# Designing a nanobody against TonB

The target is the energy transducer TonB from Rheinheimera sp.

Target sequence: MKKSCLLLVSAIISSSACSNLNQSSEIEYLDLVGDKEAVESYWVVDRVVVPGYPATAGKNGISGCVEFTLIIDANGKPQNMAVIKSFPGSTFNKKAYEALRKFRWAPGASNTQKQPVLTTIQLDFTTQKSVNHAEAYSACKI

Starting nanobody, numbered sequentially along the chain: EVQLVESGGGVVQPGGSLRLSCVASRINFSLREMAWYRQTPGNQRDWLATINHGGTTRYADSVKGRFTVSRDNAKNTVYLQMNSLRPEDTALYYCRDKFYGYWGQGTLVTVSS

The predicted pose of the binder on its target:
Amino acid sequence: MKKSCLLLVSAIISSSACSNLNQSSEIEYLDLVGDKEAVESYWVVDRVVVPGYPATAGKNGISGCVEFTLIIDANGKPQNMAVIKSFPGSTFNKKAYEALRKFRWAPGASNTQKQPVLTTIQLDFTTQKSVNHAEAYSACKI
Amino acid sequence: EVQLVESGGGVVQPGGSLRLSCVASRINFSLREMAWYRQTPGNQRDWLATINHGGTTRYADSVKGRFTVSRDNAKNTVYLQMNSLRPEDTALYYCRDKFYGYWGQGTLVTVSS
Repeated sequence: MKKSCLLLVSAIISSSACSNLNQSSEIEYLDLVGDKEAVESYWVVDRVVVPGYPATAGKNGISGCVEFTLIIDANGKPQNMAVIKSFPGSTFNKKAYEALRKFRWAPGASNTQKQPVLTTIQLDFTTQKSVNHAEAYSACKI
Repeated sequence: EVQLVESGGGVVQPGGSLRLSCVASRINFSLREMAWYRQTPGNQRDWLATINHGGTTRYADSVKGRFTVSRDNAKNTVYLQMNSLRPEDTALYYCRDKFYGYWGQGTLVTVSS
């Protein structure tokens, strides 16, 4: 055993584990983008959260959507959430993110290995008095 | 495969009523936010009503007070009760699972004398 490792026990006990601590690991996943039925066979949604509506968008009658890519990890939690589409602009991004990060999945009956998957999810925002319904339908199919 | 199957459309006189049903298969229905849309020829689909997994409902102004959305989780079914129908309610009616954006094939409602 090298003396430098012992010298750093109080500060660098993680020195011999340093290579593991200094390296990021990628989540290994199966890419199921575009195949929602396959996603549902691997992971069954177990908790959903209804997003709040941004006050200004609600008052102004603005409908829209946010679509994310995400990995459903081995614990059924969303990871690596990234916006890939949003309309209008970033109006709904914060409320959509706040909701989606609280979603949970349980493994499907045949997913005993808890295989992580990459997928997309779109969160829709519709309001009773939409002044932009044609544009929202065109962008979001809502 | 996931299927949403609408039924209950038909021809009705103005002022009449219809009840639409949408039966979902192969989804975890009780956790899904479900919605009704309609489409007239030459136009985009219009949102009408939404019911979330907890039973909270929202309606477009054009149908509020006349249409009622409800769900029966034991039957994997969402309903649209349509009262006081008008000729402008003539359309193809779709249900939608808003979780992944699945659509049914639609059921036709015609309101005419």

All structures and binding effects here are model predictions, so experiments might show something different.

## 1. N28->D and Y100->N

Where does this candidate land relative to the baseline, our starting design? Far below it, by prediction.

The binder's N28, in CDR1, touches target V44 and hydrogen-bonds to the V45 backbone. Its Y100, in CDR3, lies against target K36, E40 and I121. After both swaps the model cannot place the binder reliably, and either could be responsible.

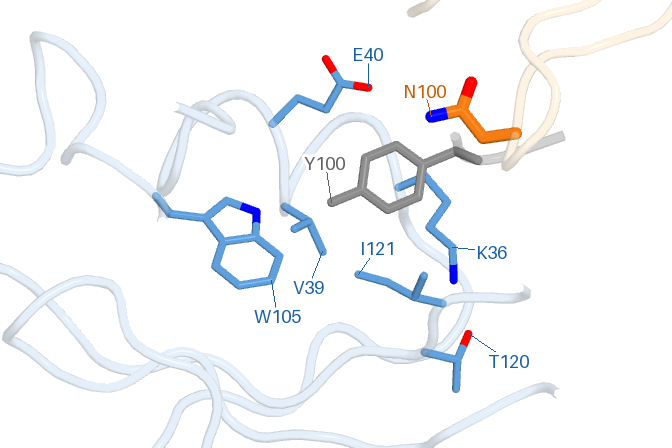
Y100->N laid onto the earlier pose near target K36, E40 and I121, with the old side chain gray, the new one orange and target residues blue. Here and below, any dashes link polar atoms that lie close in one sampled model; the discussion ignores those that don't recur across predictions.

## 2. H53->D

What does this swap do to predicted binding? It hurts.

The CDR2 histidine rests on target V48. Aspartate finds no lasting partner, and the binder's neighboring N52 loses touch with target V50. A small, charged side chain probably suits these greasy valines poorly.

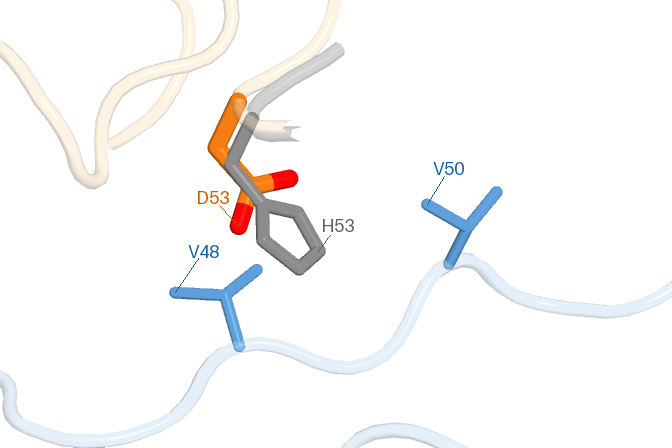
H53->D beside target V48 and V50.

## 3. L31->F and R32->E

Verdict on this CDR1 pair? Strongly detrimental in the model.

L31 sits against target V45 and D46, while R32 forms a salt bridge with target E40. The candidate has no dependable pose. Glutamate might repel E40, though the bulkier phenylalanine could also interfere.

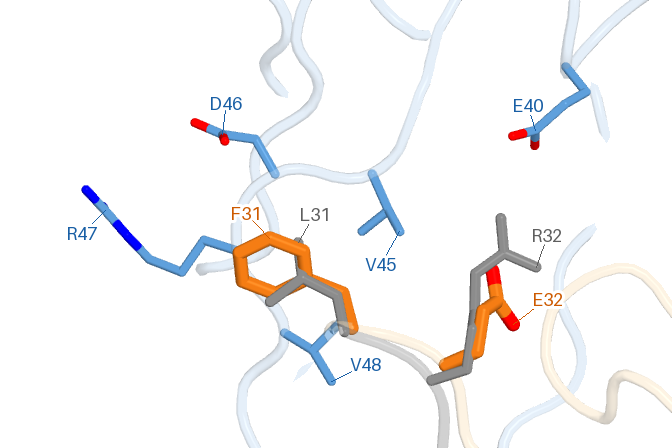
L31->F and R32->E near target E40, V45 and D46.

## 4. Y100->H

What's the likely effect of this swap? A large loss in predicted binding.

With only this change, the binder's placement becomes uncertain. Histidine is aromatic too, but smaller and more polar, so it may fail to span target K36, E40 and I121 as tyrosine does.

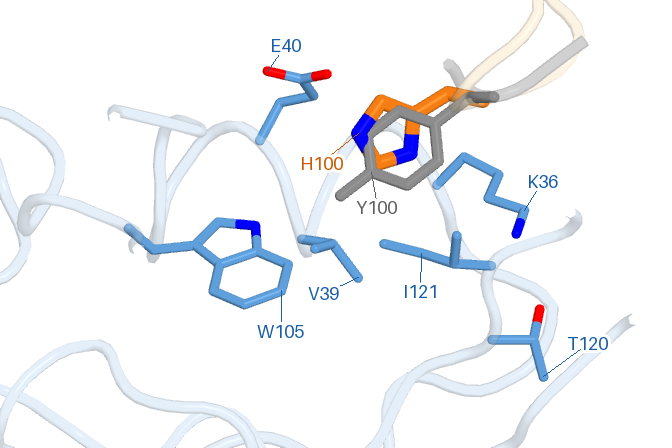
Y100->H near target K36, E40 and I121.

## 5. R32->L and Y59->H

How does this candidate fare against the baseline? It is predicted to fare much worse.

Leucine cannot keep R32's salt bridge to target E40, whereas Y59, in CDR2, only grazes target Q128 to begin with. No convincing pose emerges. The missing charge is the likelier culprit, but the swaps are not separated.

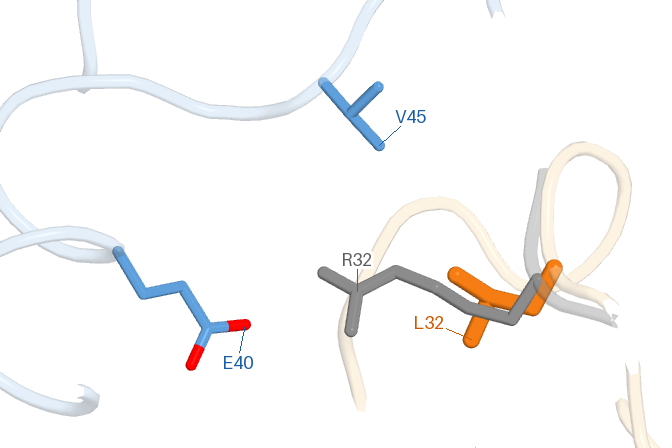
R32->L near target E40 and V45.

## 6. Y59->Q and Y100->T

What verdict would you give these swaps? Very unfavorable, as modelled binding drops sharply.

Again the complex is unsettled. Y59 has little contact to lose, but threonine is much too short to cover Y100's patch on the target. Candidate 4 shows that changing position 100 alone can do such damage.

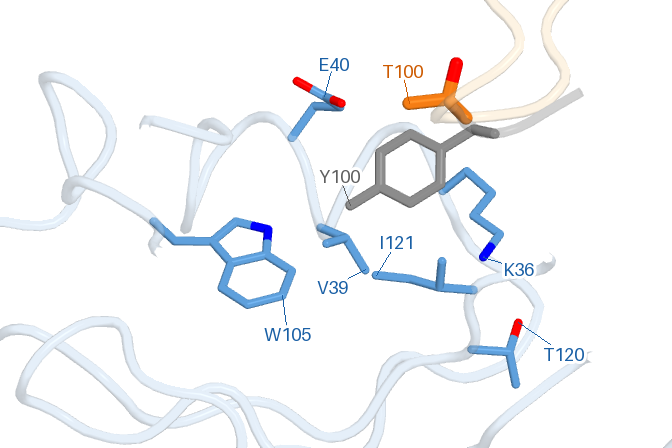
Y100->T near target K36, E40 and I121.

## 7. L31->M

Where does this candidate stand against the baseline? Above it, in the prediction.

Leucine touches target V45 and D46, while methionine shifts along that strand to D46 and R47. Its longer, unbranched side chain probably follows the surface more easily. M31 joins the baseline.

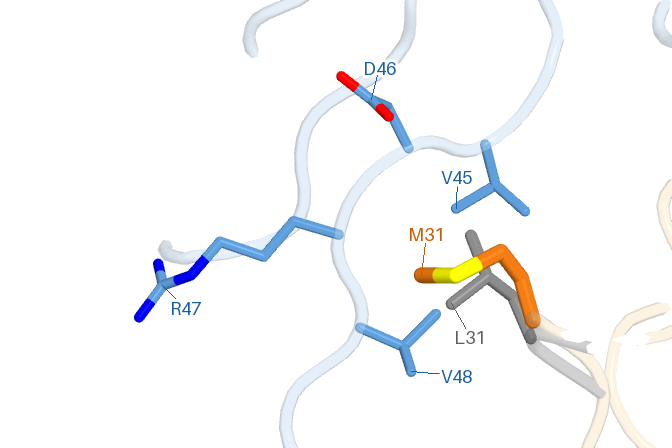
L31->M along target V45, D46, R47 and V48.

## 8. Y59->Q and F99->L

What's the effect of this pair on predicted binding? Positive.

Q59 turns a glancing contact with target Q128 into a backbone hydrogen bond. In CDR3, F99 reaches target V45, V48, F103, W105 and I121, but leucine keeps only V45. Elsewhere, binder Y102 settles against target E40, and binder R58 loses its bond to the target's T126 backbone.

Covering less of a hydrophobic patch is no obvious route to a gain, and neither swap can claim the credit alone. Both are carried forward.

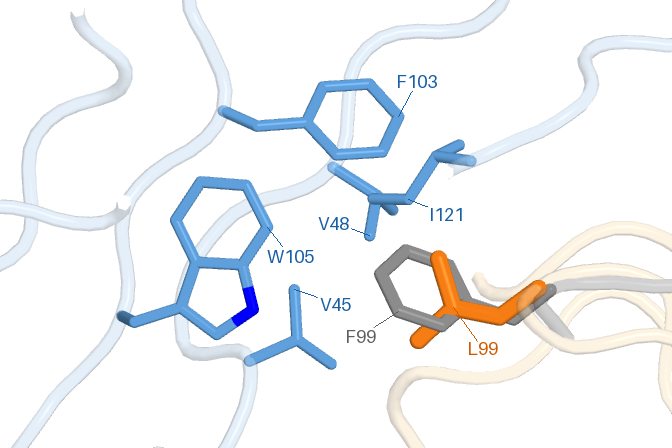
F99->L facing target V45, V48, F103, W105 and I121.

## 9. N28->I and Q59->Y

Verdict on these swaps? Heavily detrimental, the model says.

Isoleucine still touches target V44 but lacks asparagine's hydrogen bond to the V45 backbone. Restoring Y59 likewise gives up the backbone bond to target Q128. Losing these polar anchors plausibly explains the fall, though their shares are unknown.

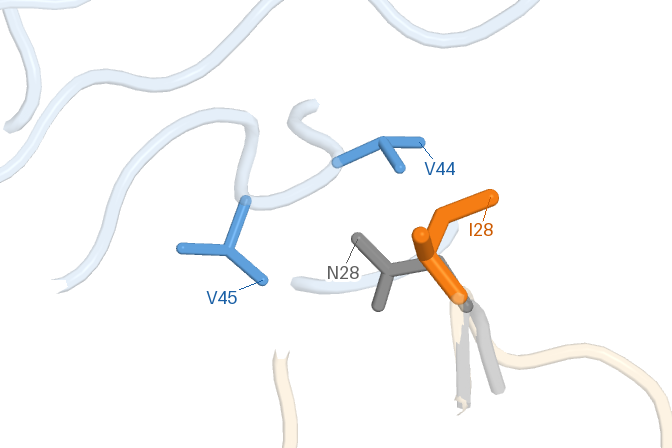
N28->I beside target V44 and V45.

## 10. R58->K and R96->N

What are these swaps likely to do? They bring a predicted gain in binding.

By now both arginines merely brush the target, R58 in CDR2 at T126 to Q128, and R96 in CDR3 at D124, K141 and I142. K58 hydrogen-bonds to the target's T126 backbone and leans on Q128. N96 has no persistent contact, and binder Q59 loses its bond to Q128.

Lysine may fit this loop better, or shedding a loosely engaged arginine at 96 may help. Both swaps enter the baseline.

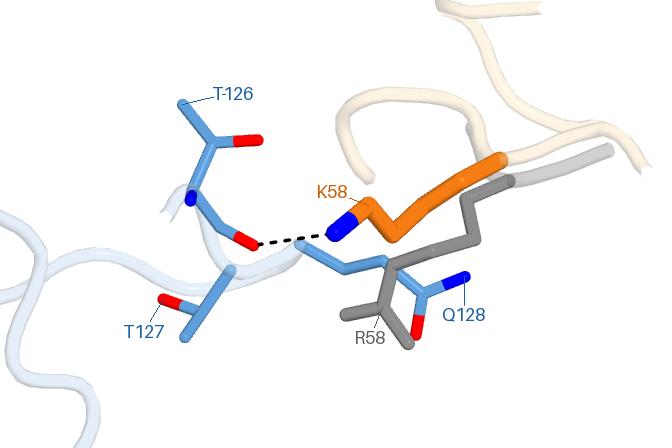
R58->K beside target T126, T127 and Q128.

## 11. M31->H and K98->R

Could you describe briefly how this candidate fares? Far worse than the baseline, as computed.

M31 now lies along target D46, R47 and V48, and K98, in CDR3, makes a salt bridge with target D124. The candidate cannot be positioned with confidence. Arginine keeps the charge, so the trouble may be its broader tip, histidine's rigid ring, or both.

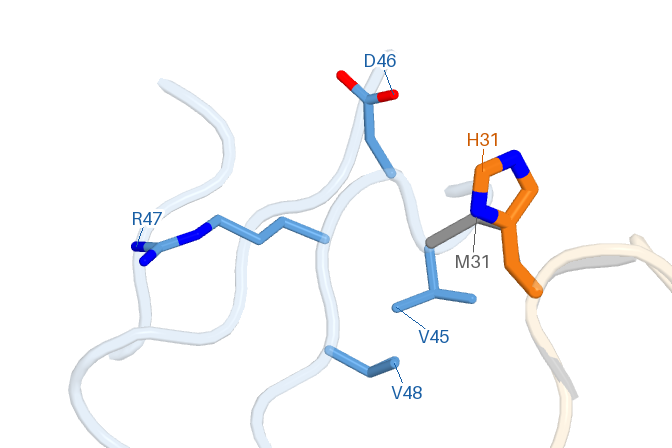
M31->H laid onto the earlier pose near target D46, R47 and V48.

## 12. K58->N and K98->Q

What verdict would you give this pair? Unfavorable, with predicted binding going down.

N58 hydrogen-bonds to target Q128 instead of the T126 backbone. Neutral Q98 loses the salt bridge and only skims target Q122 and D124. The new bond seemingly cannot make up for what the lysines provide.

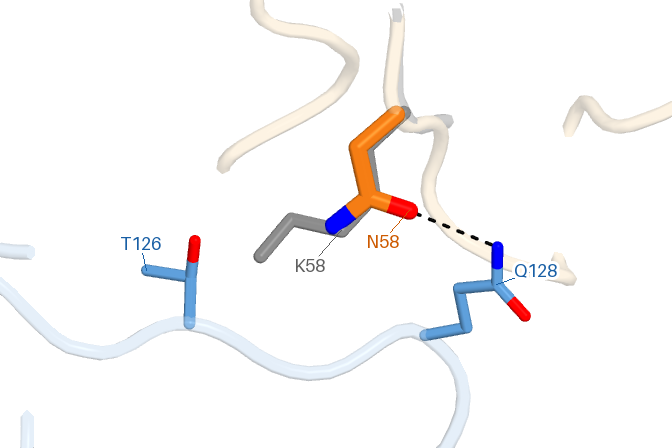
K58->N near target T126 and Q128.

## 13. K58->R and L99->M

Where does this candidate land? Below the baseline, according to the model.

R58 keeps the bond to the target's T126 backbone and adds one to that residue's side chain, but no longer rests on Q128. M99 reaches target F103 as well as V45. These contacts do not clearly explain the decline.

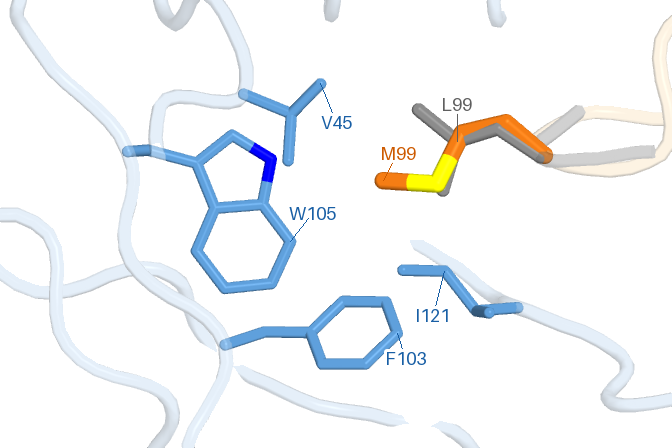
L99->M near target V45 and F103.

## 14. M31->Y and H53->F

What's the effect on modelled binding? Negative.

Y31 retains target D46 but lets go of R47 and V48. F53 touches target V50 in addition to V48, and binder L99 picks up target F103. Methionine's lost reach may outweigh those additions, although phenylalanine at 53 is untested alone.

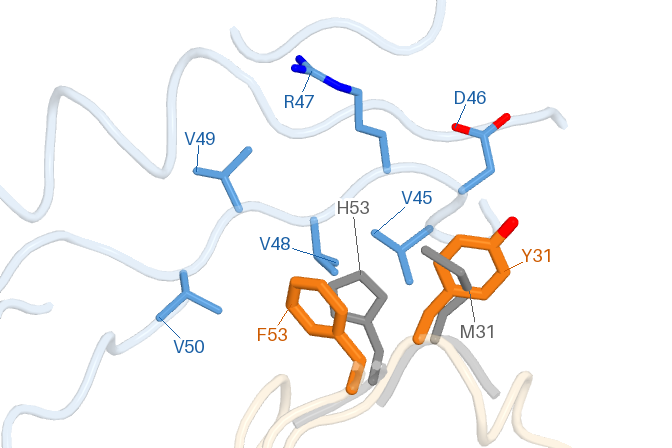
M31->Y and H53->F along target V45 to V50.

## 15. Y100->S

Verdict on this swap? Severely detrimental to predicted binding.

In this baseline, Y100 also hydrogen-bonds to target W105 while contacting K36, E40 and I121. With serine the model finds no trustworthy arrangement. A hydroxyl evidently does not suffice without the large ring that carries it.

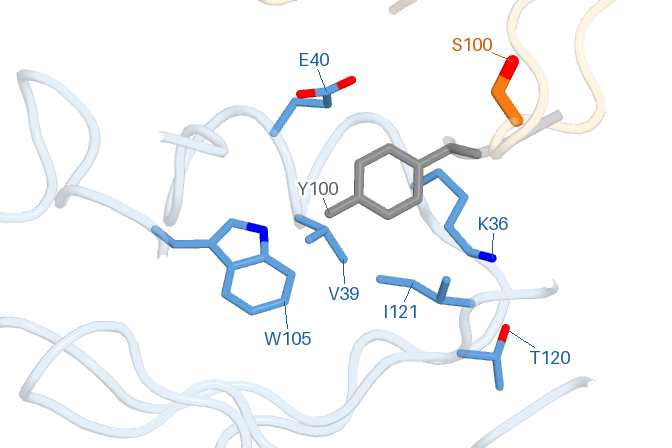
Y100->S laid onto the earlier pose near target K36, E40, W105 and I121.

## 16. M31->T and K98->M

What's the likely effect of this pair? A steep loss in computed binding.

Short, branched threonine is unlikely to match M31's reach across target D46 to V48. Methionine at 98 resembles lysine in shape but has no charge for target D124. Either could account for the poorly defined pose.

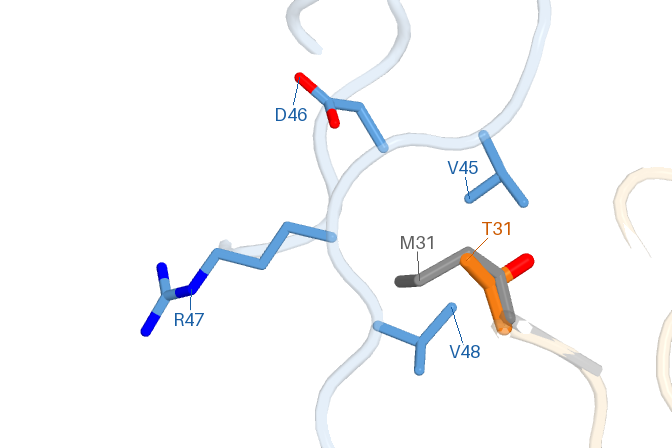
M31->T laid onto the earlier pose near target D46, R47 and V48.

## 17. I27->R and L99->M

How does this candidate compare with the baseline? It is predicted to do much worse.

In CDR1, I27 grazes target E40, whereas R27 brushes target V44, G108 and A109. M99 again adds target F103. Binder R26 gains a salt bridge to target E40, but binder V2 loses its hold on target E37, and Y100 loses its bond to W105. A local rearrangement may cost more than the new bridge returns, though neither swap is isolated.

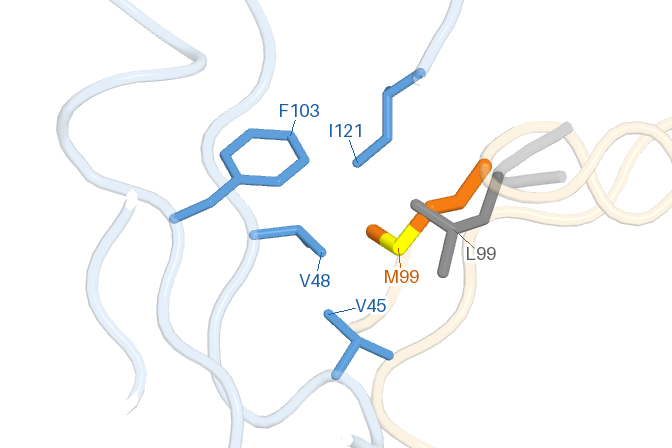
L99->M near target V45, V48, F103 and I121.

## What this target wants

The best design is candidate 10, which carries L31->M, R58->K, Y59->Q, R96->N and F99->L. It has a confidently modelled interface and is predicted to bind far better than the start.

Final sequence: EVQLVESGGGVVQPGGSLRLSCVASRINFSMREMAWYRQTPGNQRDWLATINHGGTTKQADSVKGRFTVSRDNAKNTVYLQMNSLRPEDTALYYCNDKLYGYWGQGTLVTVSS

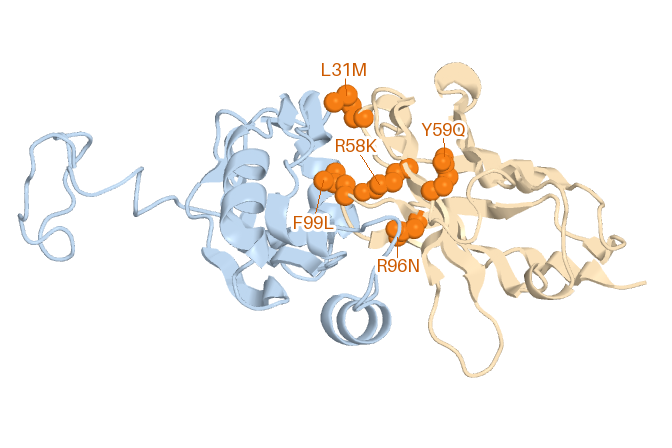
The final complex, with the target pale blue, the binder pale orange and side chains that differ from the start as orange spheres.

The predictions most clearly favor tyrosine at binder position 100, bridging target K36, E40, W105 and I121. Along the target's V44 to V48 stretch, they favor flexible methionine at 31 and histidine over aspartate at 53.

Evidence from paired swaps is less direct. It supports N28 for the target's V45 backbone, positive R32 for E40, K98 for D124, K58 for the T126 to Q128 loop, and compact, hydrophobic L99 against V45. Q59 and N96 arrive in improving pairs but have no firm final contact.

Untested positions also carry the interface. Binder Y102 meets target K36 and E40, while framework residues hold target E37, T126 to K129, H133, Y137 and I142.

The predictions argue against shrinking Y100, putting an acid beside the target's V48 and V50, or breaking the salt bridges to E40 and D124. Rings or threonine at 31 and methionine at 99 appear only in losing pairs, and extra contacts alone do not reliably improve predicted binding.